# Designing a minibinder against UPF0102 protein HKL90_10970

The target is the bacterial UPF0102 protein HKL90_10970.

Target sequence: MRRASPHLRAGRGTPEGGRVSERAETGRRAEDLAAAFLAAKGFEIVERNFRAKAGEIDVVARDGDEMVFVEVRARSGRGYGGAAASVDAGKRRRVIRAARVWLAARGWEGPCRFDVVAFDAGRLEHIPAAFTADA

Starting binder: MSKKEKEYERLKKKFAKVLKKYLSPKVKKQLEIIFDYALEEGMPGIFDAILEAVEENYGNEELKKELEKIFKEAFKVMQ

A model of the two together, with the target as the first chain:
Amino acid sequence: MRRASPHLRAGRGTPEGGRVSERAETGRRAEDLAAAFLAAKGFEIVERNFRAKAGEIDVVARDGDEMVFVEVRARSGRGYGGAAASVDAGKRRRVIRAARVWLAARGWEGPCRFDVVAFDAGRLEHIPAAFTADA
Amino acid sequence: MSKKEKEYERLKKKFAKVLKKYLSPKVKKQLEIIFDYALEEGMPGIFDAILEAVEENYGNEELKKELEKIFKEAFKVMQ
């Protein structure tokens, strides 16, 4: 199989036992992997796909006593080192705004931070404290 | 089922058996998701993420060595 990259748009289902999935979205797969990776590192996955009017958060996780808001990024490009992990200012603002809504709605008063999990060139990278709410 | 798919299923079972000896069912399940993805998508670079999680959180040299053996075998099958 010479194209081993995620082939999520082939339309050929890959039913397991029952072969039910006809396609999977790259973003959903990347998010599932990020959640699994963080959980394997000992994070508690608190919530996924939190949506508010002002923005959304891919994964909310707990690292000990710290609440972590995680942006998941998937890229197929090459040679983008740290830059591929960057989150533009607009996206950062939306995540921060959604986090504030989440904090108010769930009543968390402890420390929090914003992490990135990036899929780049067949690798998975976790970038703790990738950005701050000081914008 | 193709020969490659049979080899992947064998490797997944071997991986699961190794993890069962050292890790809780919860952690085992999460690492299996990552391993299965790496095999199915042909992304051996993701094996580094498995090793990172194991080293940082469980600190077990025997587990690391057994996983590295499985990953070497997986590389051969994925080529």
């Amino acid at each position: 199989m010479r194209r081993a990259s995620p082939h999520l748009r082939a339309g050929r289902g890959t039913p397991e036992g029952g072969r039910v999935s006809e396609r999977a979205e790259t973003g959903r797969r990347a998010e599932d992997l990020a959640a699994a990776f963080l959980a394997a590192k000992g994070f508690e996955i608190v919530e996924r796909n939190f949506r508010a009017k002002a923005g959304e958060i891919d994964v909310v996780a707990r690292d000990g006593d710290e609440m972590v808001f995680v942006e998941v990024r998937a890229r197929s490009g090459r040679g983008y080192g740290g830059a591929a992990a960057s989150v533009d200012a607009g996206k950062r603002r939306r995540v921060i705004r959604a986090a504030r809504v989440w904090l108010a709605a769930r009543g968390w008063e402890g420390p929090c931070r914003f992490d990135v999990v990036a899929f780049d060139a067949g690798r998975l990278e976790h970038i703790p404290a990738a950005f701050t709410a000081d914008a | 089922m193709s020969k490659k798919e049979k080899e992947y299923e064998r490797l997944k079972k071997k991986f699961a058996k190794v993890l069962k000896k050292y890790l809780s069912p919860k952690v085992k399940k999460q690492l299996e998701i990552i391993f299965d993805y790496a095999l199915e998508e042909g992304m051996p670079g993701i094996f580094d993420a498995i090793l990172e999680a194991v080293e940082e959180n469980y600190g077990n040299e025997e587990l690391k060595k057994e996983l590295e053996k499985i990953f070497k075998e997986a590389f051969k099958v994925m080529q």

None of these binders has been made or tested, so every structure and binding effect is a prediction.

## Helix 2 and its neighbors

What happens if the starting binder takes I33F+M43S+A49M? The candidate ranks lower, so the starting design remains the parent. In helix 2, Phe33 trades the target's Ala36 for its Asp32 and Leu33. Loop residue Ser43 still meets target Gly122, and Met49 in helix 3 adds target Leu124. However, the binder shifts, losing its backbone hydrogen bond to Gly122 and its salt bridge to Arg123. The larger side chains may be displacing it.

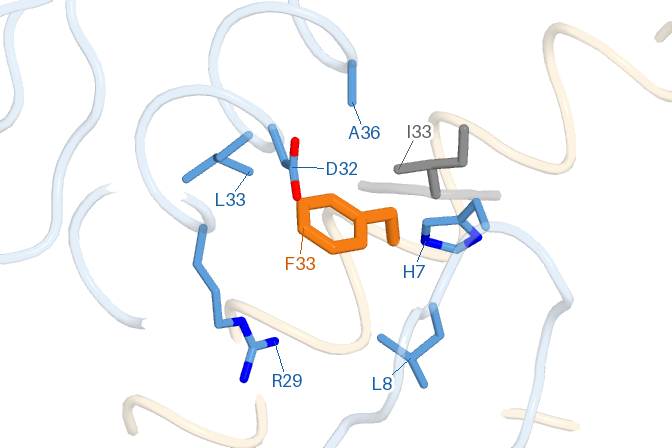
I33F is shown near target Asp32, Leu33 and Ala36, with the old side chain gray, the new one orange and the target's residues blue. Here and below, any dashes link polar atoms that lie close in one sampled model; the text goes by what most predictions agree on, which may be fewer bonds.

What does removing a hydroxyl from helix 2 with Y37F do? It is predicted to boost binding, and this candidate becomes the parent. The ring still lies against the target's Arg29, Leu33 and Phe119, and binder Ala49 now reaches target Leu124. This largely hydrophobic patch plausibly prefers a ring with no polar group to bury.

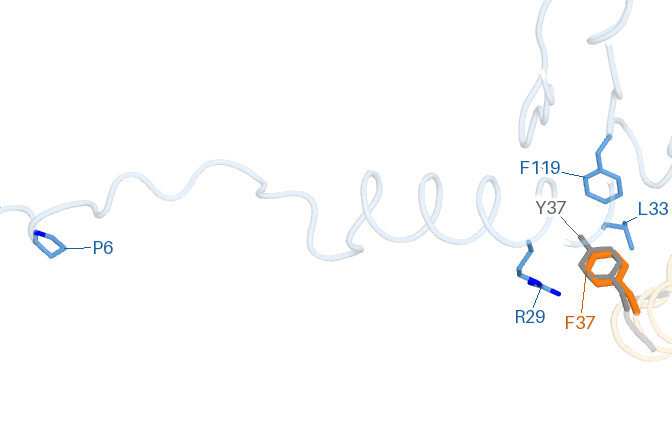
Y37F is shown with target Arg29, Leu33 and Phe119.

How does L31N+M43R+Y58E fare? It ranks far lower, and the binder cannot be placed reliably on the target. In the parent, Leu31 of helix 2 and Tyr58 of helix 3 both engage target Ala40, while Met43 rests against target Phe119 and Gly122. Making all three more polar probably sacrifices hydrophobic contact, though their effects cannot be separated.

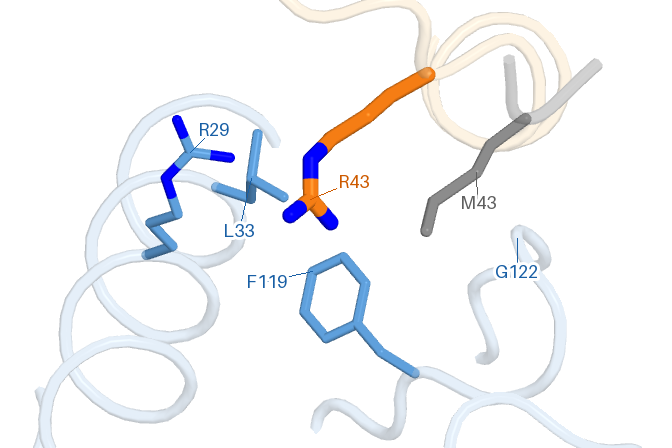
M43R is shown near target Phe119 and Gly122.

What about reshaping helix 2 with Q30F+I34V+F37Y? The candidate is predicted to bind much more weakly. Each position gives up a target partner: Phe30 loses Ala40, the shorter Val34 loses Phe37, and Tyr37 loses Phe119. The salt bridges from binder Glu52 and Glu56 to target Lys41 also vanish. Restoring tyrosine reverses the earlier gain, but may explain only part of the drop.

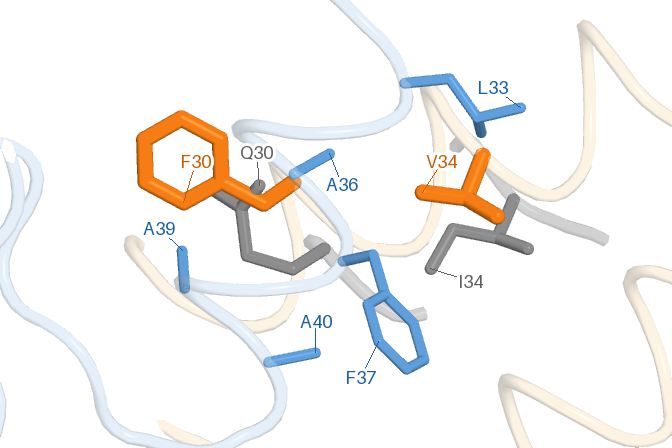
Q30F and I34V are shown with target Leu33, Ala36, Phe37 and Ala40.

What does I34E do on its own? It is computed to be strongly unfavorable, leaving no dependable binding arrangement. In the parent, Ile34 sits in helix 2 against the target's Leu33, Ala36 and Phe37. A carboxylate there would presumably have to shed its water with no positive partner to compensate.

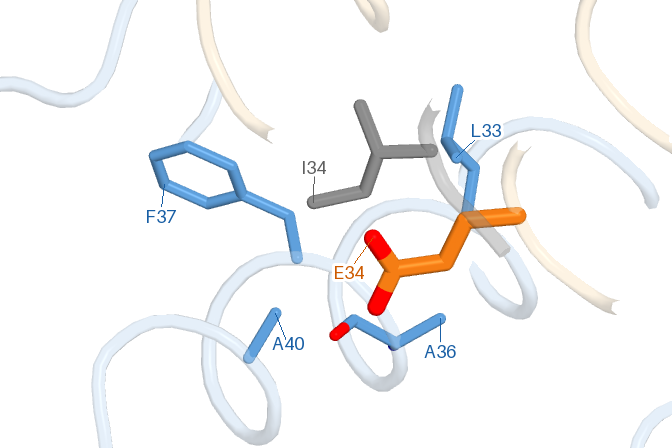
I34E is shown with target Leu33, Ala36 and Phe37.

Farther along helix 2, what comes of F37L+E41I? The candidate ranks far below the parent. Leu37 keeps target Leu33 and touches Asp32, but loses the ring's contacts with Arg29 and Phe119. Ile41 touches target Arg29 but cannot form the salt bridge that Glu41 made. The backbone bond to target Gly122 goes too. Hydrophobicity alone seems a poor substitute for shape and charge here.

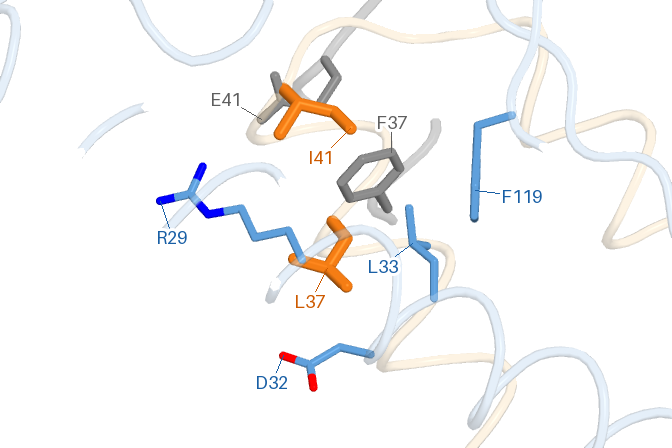
F37L and E41I are shown with target Arg29, Asp32, Leu33 and Phe119.

And if helix 2 takes I33D+E41Q? The pair is predicted to diminish binding sharply. Asp33 gives up the isoleucine's contact with target Ala36, and neutral Gln41 lets go of target Arg29. Binder Gly45 gains a backbone hydrogen bond to target Gly122, which apparently cannot offset those losses.

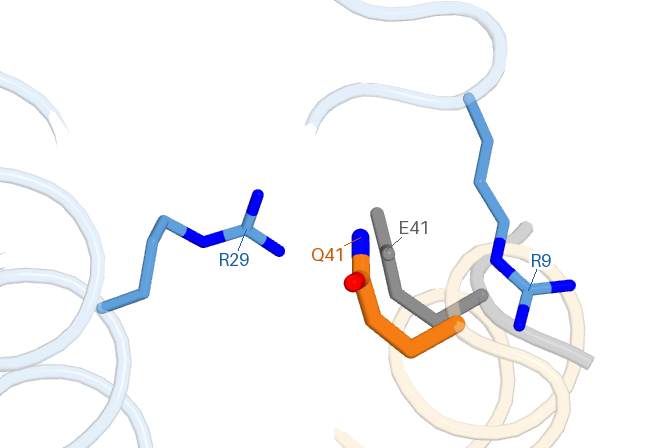
E41Q is shown with target Arg9 and Arg29.

## Helix 3 and the target's strand

What follows from adding a side chain early in helix 3 with G45Q? The candidate ranks lower. Glycine and glutamine alike only graze the target's Gly122 and Arg123, so the contacts do not explain the result. Glycine's small size or backbone freedom may matter here.

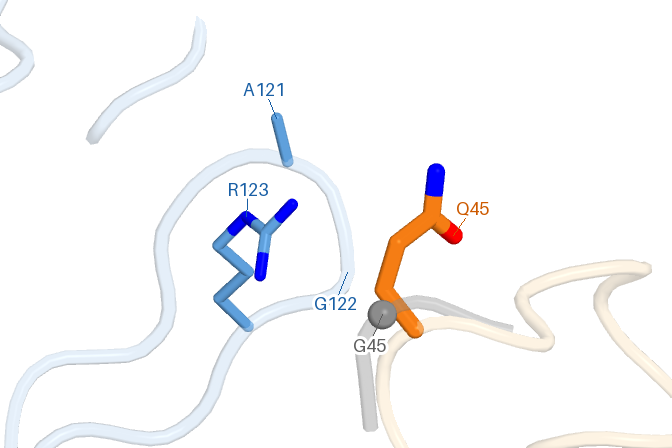
G45Q is shown beside target Gly122 and Arg123.

How do two tryptophans in helix 3, E52W+Y58W, perform? They are computed to be highly unfavorable. Trp52 exchanges a salt bridge to target Lys41 for contact with target Phe37. Trp58 loses the tyrosine's hydrogen bond to the backbone of target Ala40 and finds no lasting partner. The binder moves, and its Glu56 and Asn57 lose their polar links to Lys41, suggesting that bulk suits this region poorly.

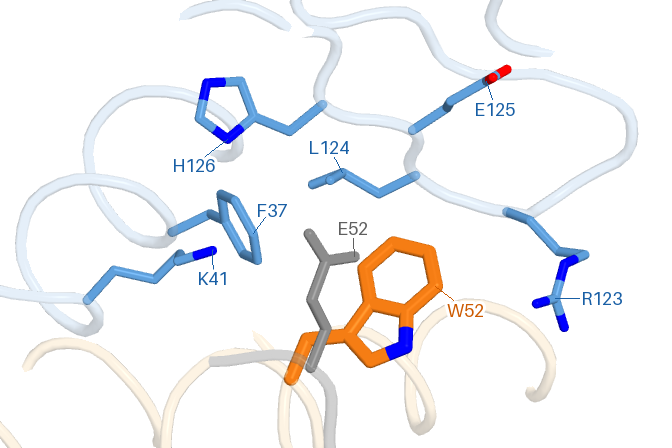
E52W is shown with target Phe37, Lys41 and Arg123.

Where does M43E+A49N leave the design? It is predicted to bind more tightly and becomes the parent. In the loop, Glu43 only brushes target Phe119 and Gly122, which methionine contacted more fully. In helix 3, Asn49 keeps alanine's contacts with target Phe37 and Leu124 and adds a hydrogen bond to the Leu124 backbone. An amide can satisfy a strand's exposed backbone, so this bond is a plausible explanation, though neither edit is tried alone.

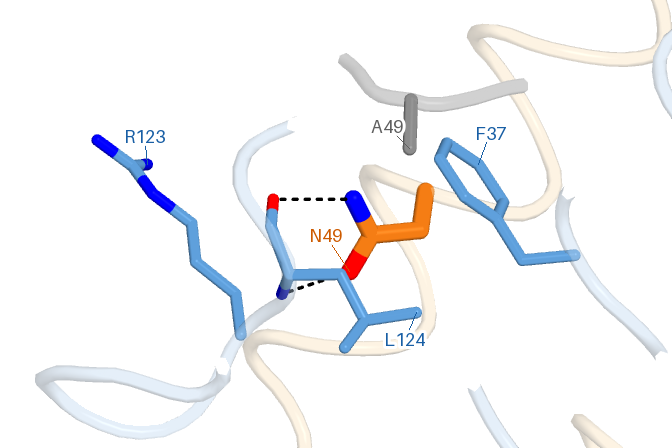
A49N is shown with target Phe37 and Leu124.

## Both helices and the target's helical face

What is the effect of K29E+F37H+G59E? The candidate ranks lower than its parent. Binder positions 29, in helix 2, and 59, in a loop, have no persistent target contact before or after. His37 retains target Leu33 but loses Arg29 and Phe119, while helix 3 picks up contacts with target Arg123 and Phe37. The smaller, more polar ring is the likeliest cause, although the added negative charge could contribute.

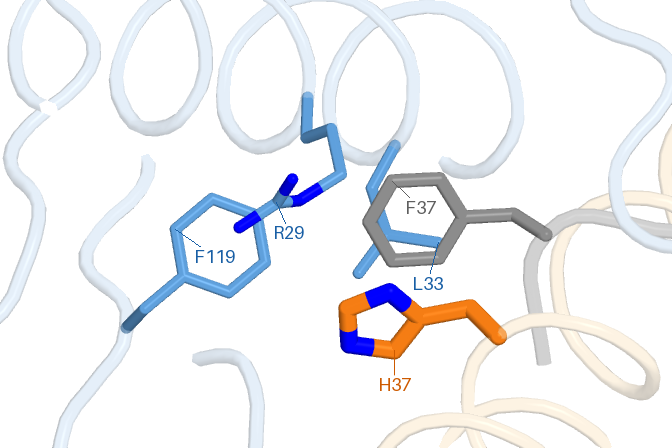
F37H is shown with target Arg29, Leu33 and Phe119.

What happens with Q30F+E41I+N57E? Predicted binding is far weaker, and no trustworthy complex emerges. In the parent, Gln30 of helix 2 lies against target Ala36, Ala39 and Ala40, while Glu41 now only skims target Arg29. Asn57, in helix 3, hydrogen-bonds to the backbone of target Lys41. Glutamate lacks asparagine's hydrogen-bond donor, and phenylalanine may crowd the alanines.

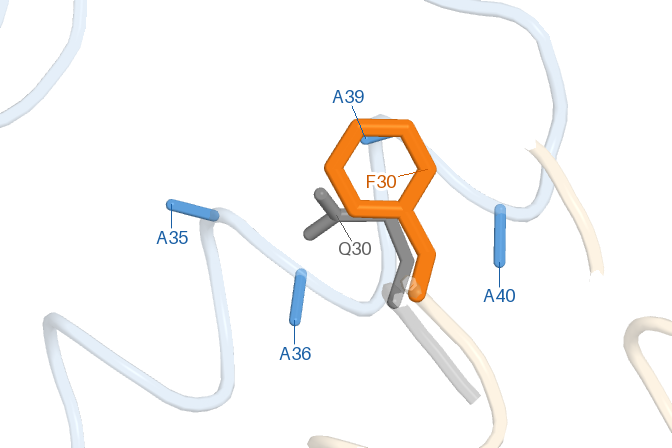
Q30F is shown with target Ala36, Ala39 and Ala40.

How does Q30F+E52Q compare with the parent? It also ranks much lower. Phe30 touches the same target alanines as glutamine did, while Gln52 loses the glutamate's faint contact with target Phe37 and Lys41. Binder Ala53 comes away from target Ala40. These modest changes do not account for so large a drop, though the ring could be holding the surfaces apart.

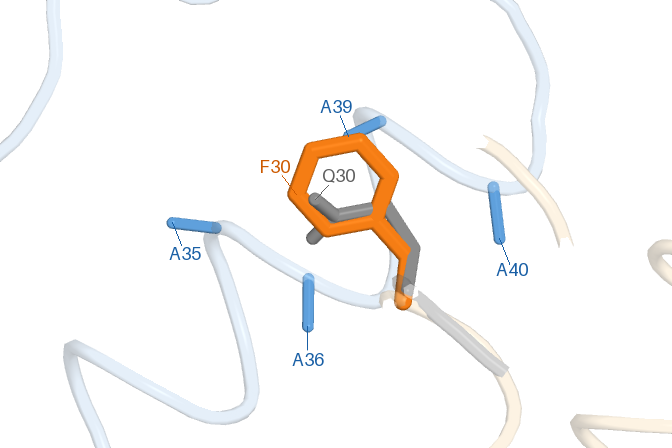
Q30F is shown beside target Ala35, Ala36, Ala39 and Ala40.

What do the shorter side chains of I33T+E41D+E52D bring? They are predicted to diminish binding greatly. Thr33 still touches target Ala36, and Asp41 and Asp52 form salt bridges to target Arg29 and Arg123, respectively. Yet binder Ala53 loses target Ala40, and Asn57 loses its bond to the target's Lys41 backbone. Exposed salt bridges often contribute little, and here they may not repay the loosening of helix 3.

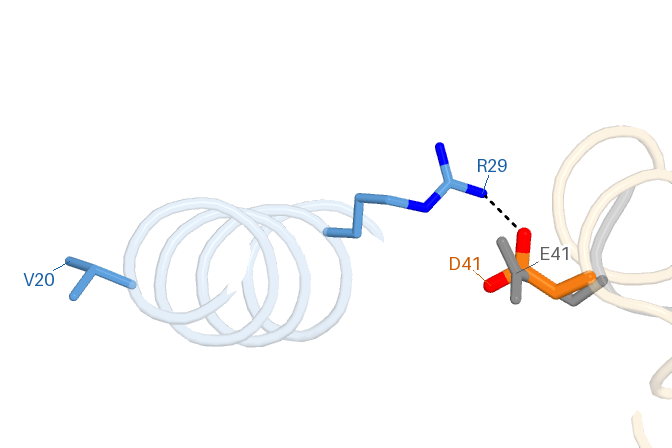
E41D is shown with target Val20 and Arg29.

What if neighboring positions in helix 2 change through Q30L+L31N? The result is computed to be very unfavorable, with no well-defined placement on the target. Leucine brings a branched side chain to the target's alanine patch, while asparagine replaces the hydrophobic partner of target Ala40. L31N also appeared in an earlier large drop, but it is never isolated.

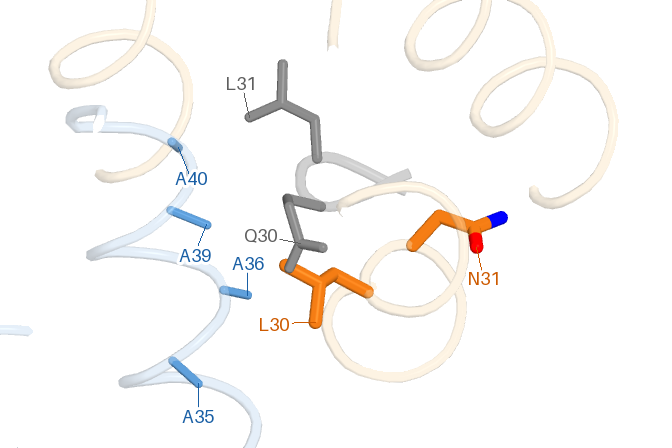
Q30L and L31N are shown with target Ala36, Ala39 and Ala40.

What about Q30F+N49M? This candidate is predicted to bind far more weakly, and its position on the target is again uncertain. The methionine side chain cannot make Asn49's hydrogen bond to target Leu124, and the ring again faces the target's alanines. Every candidate with Phe30 has dropped sharply, which suggests a poor fit, although other edits always accompany it.

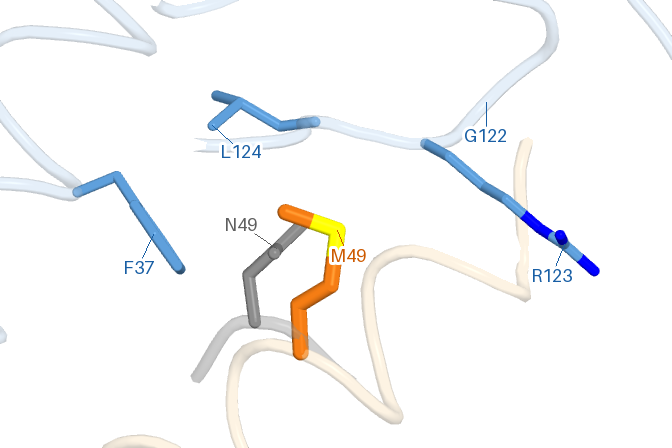
N49M is shown with target Phe37, Arg123 and Leu124.

How does Q30A+I46L+A53I turn out? It ranks higher, and all three edits are kept. Ala30 holds the glutamine's contacts with the target alanines using less bulk. In helix 3, Leu46 keeps target Phe119 and the backbone bond to Gly122 while adding Leu33 and Leu124. Ile53 extends beyond target Ala40 to Phe37 and Lys41.

The binder shifts, and its Gly45 backbone gains a hydrogen bond to target Arg123. Binder Glu40 loses a salt bridge to target Arg29, Asn49 leaves target Phe37, and Asn57 loses its bond to the target's Lys41 backbone. Fuller hydrophobic packing probably outweighs these losses, but no single edit can take the credit.

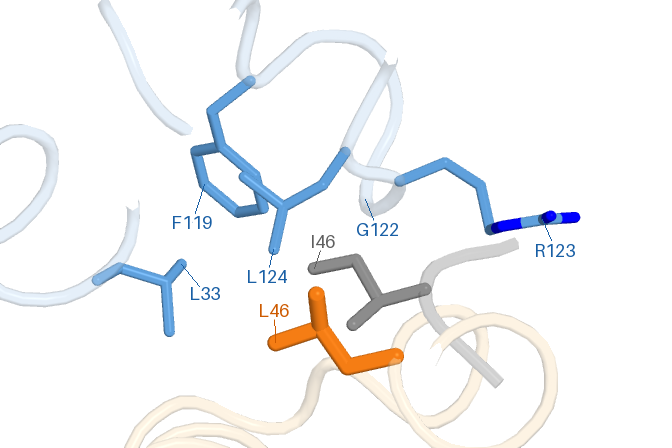
I46L is shown with target Leu33, Phe119, Gly122 and Leu124.

## The whole interface

This last candidate is the best overall. It carries Q30A+Y37F+M43E+I46L+A49N+A53I, ranks far higher than the starting design and has a confidently predicted interface.

Final binder: MSKKEKEYERLKKKFAKVLKKYLSPKVKKALEIIFDFALEEGEPGLFDNILEIVEENYGNEELKKELEKIFKEAFKVMQ

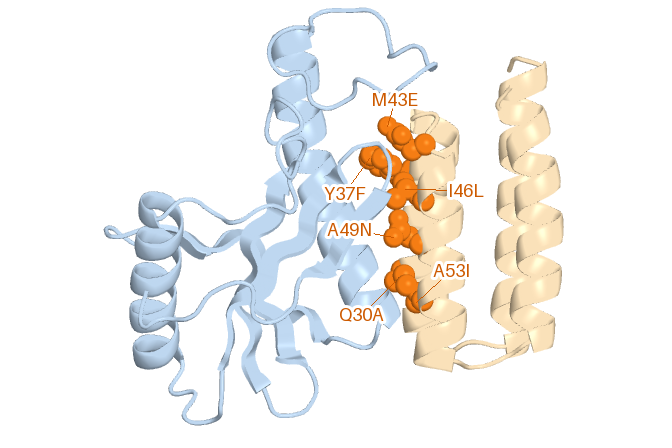
The final complex shows the target in pale blue and the binder in pale orange, with side chains that differ from the start as orange spheres.

So what does this target want from a binder? The predictions favor hydrophobic coverage of its Leu33, Phe37, Phe119 and Leu124, supplied by the binder's Ile34, Phe37, Leu46 and Ile53. Single edits give the firmest evidence: phenylalanine over tyrosine at binder position 37, isoleucine over glutamate at 34, and glycine over glutamine at 45. Combined edits suggest a small residue at 30, with hydrophobic Leu31 and Ile33, against the target's alanine patch.

Around that core, the predictions favor hydrogen bonds to the target's backbone: from binder Leu46 to Gly122, Asn49 to Leu124, and Tyr58 to Ala40. Acidic residues complete the rim, with binder Glu41 pairing with target Arg29, and Asp48 and Glu52 with target Arg123.

The predictions argue against burying a charge at binder position 34 and, less directly, against large rings at 30 or 52, polar replacements at 31 or 33, and new salt bridges that come at the expense of close packing.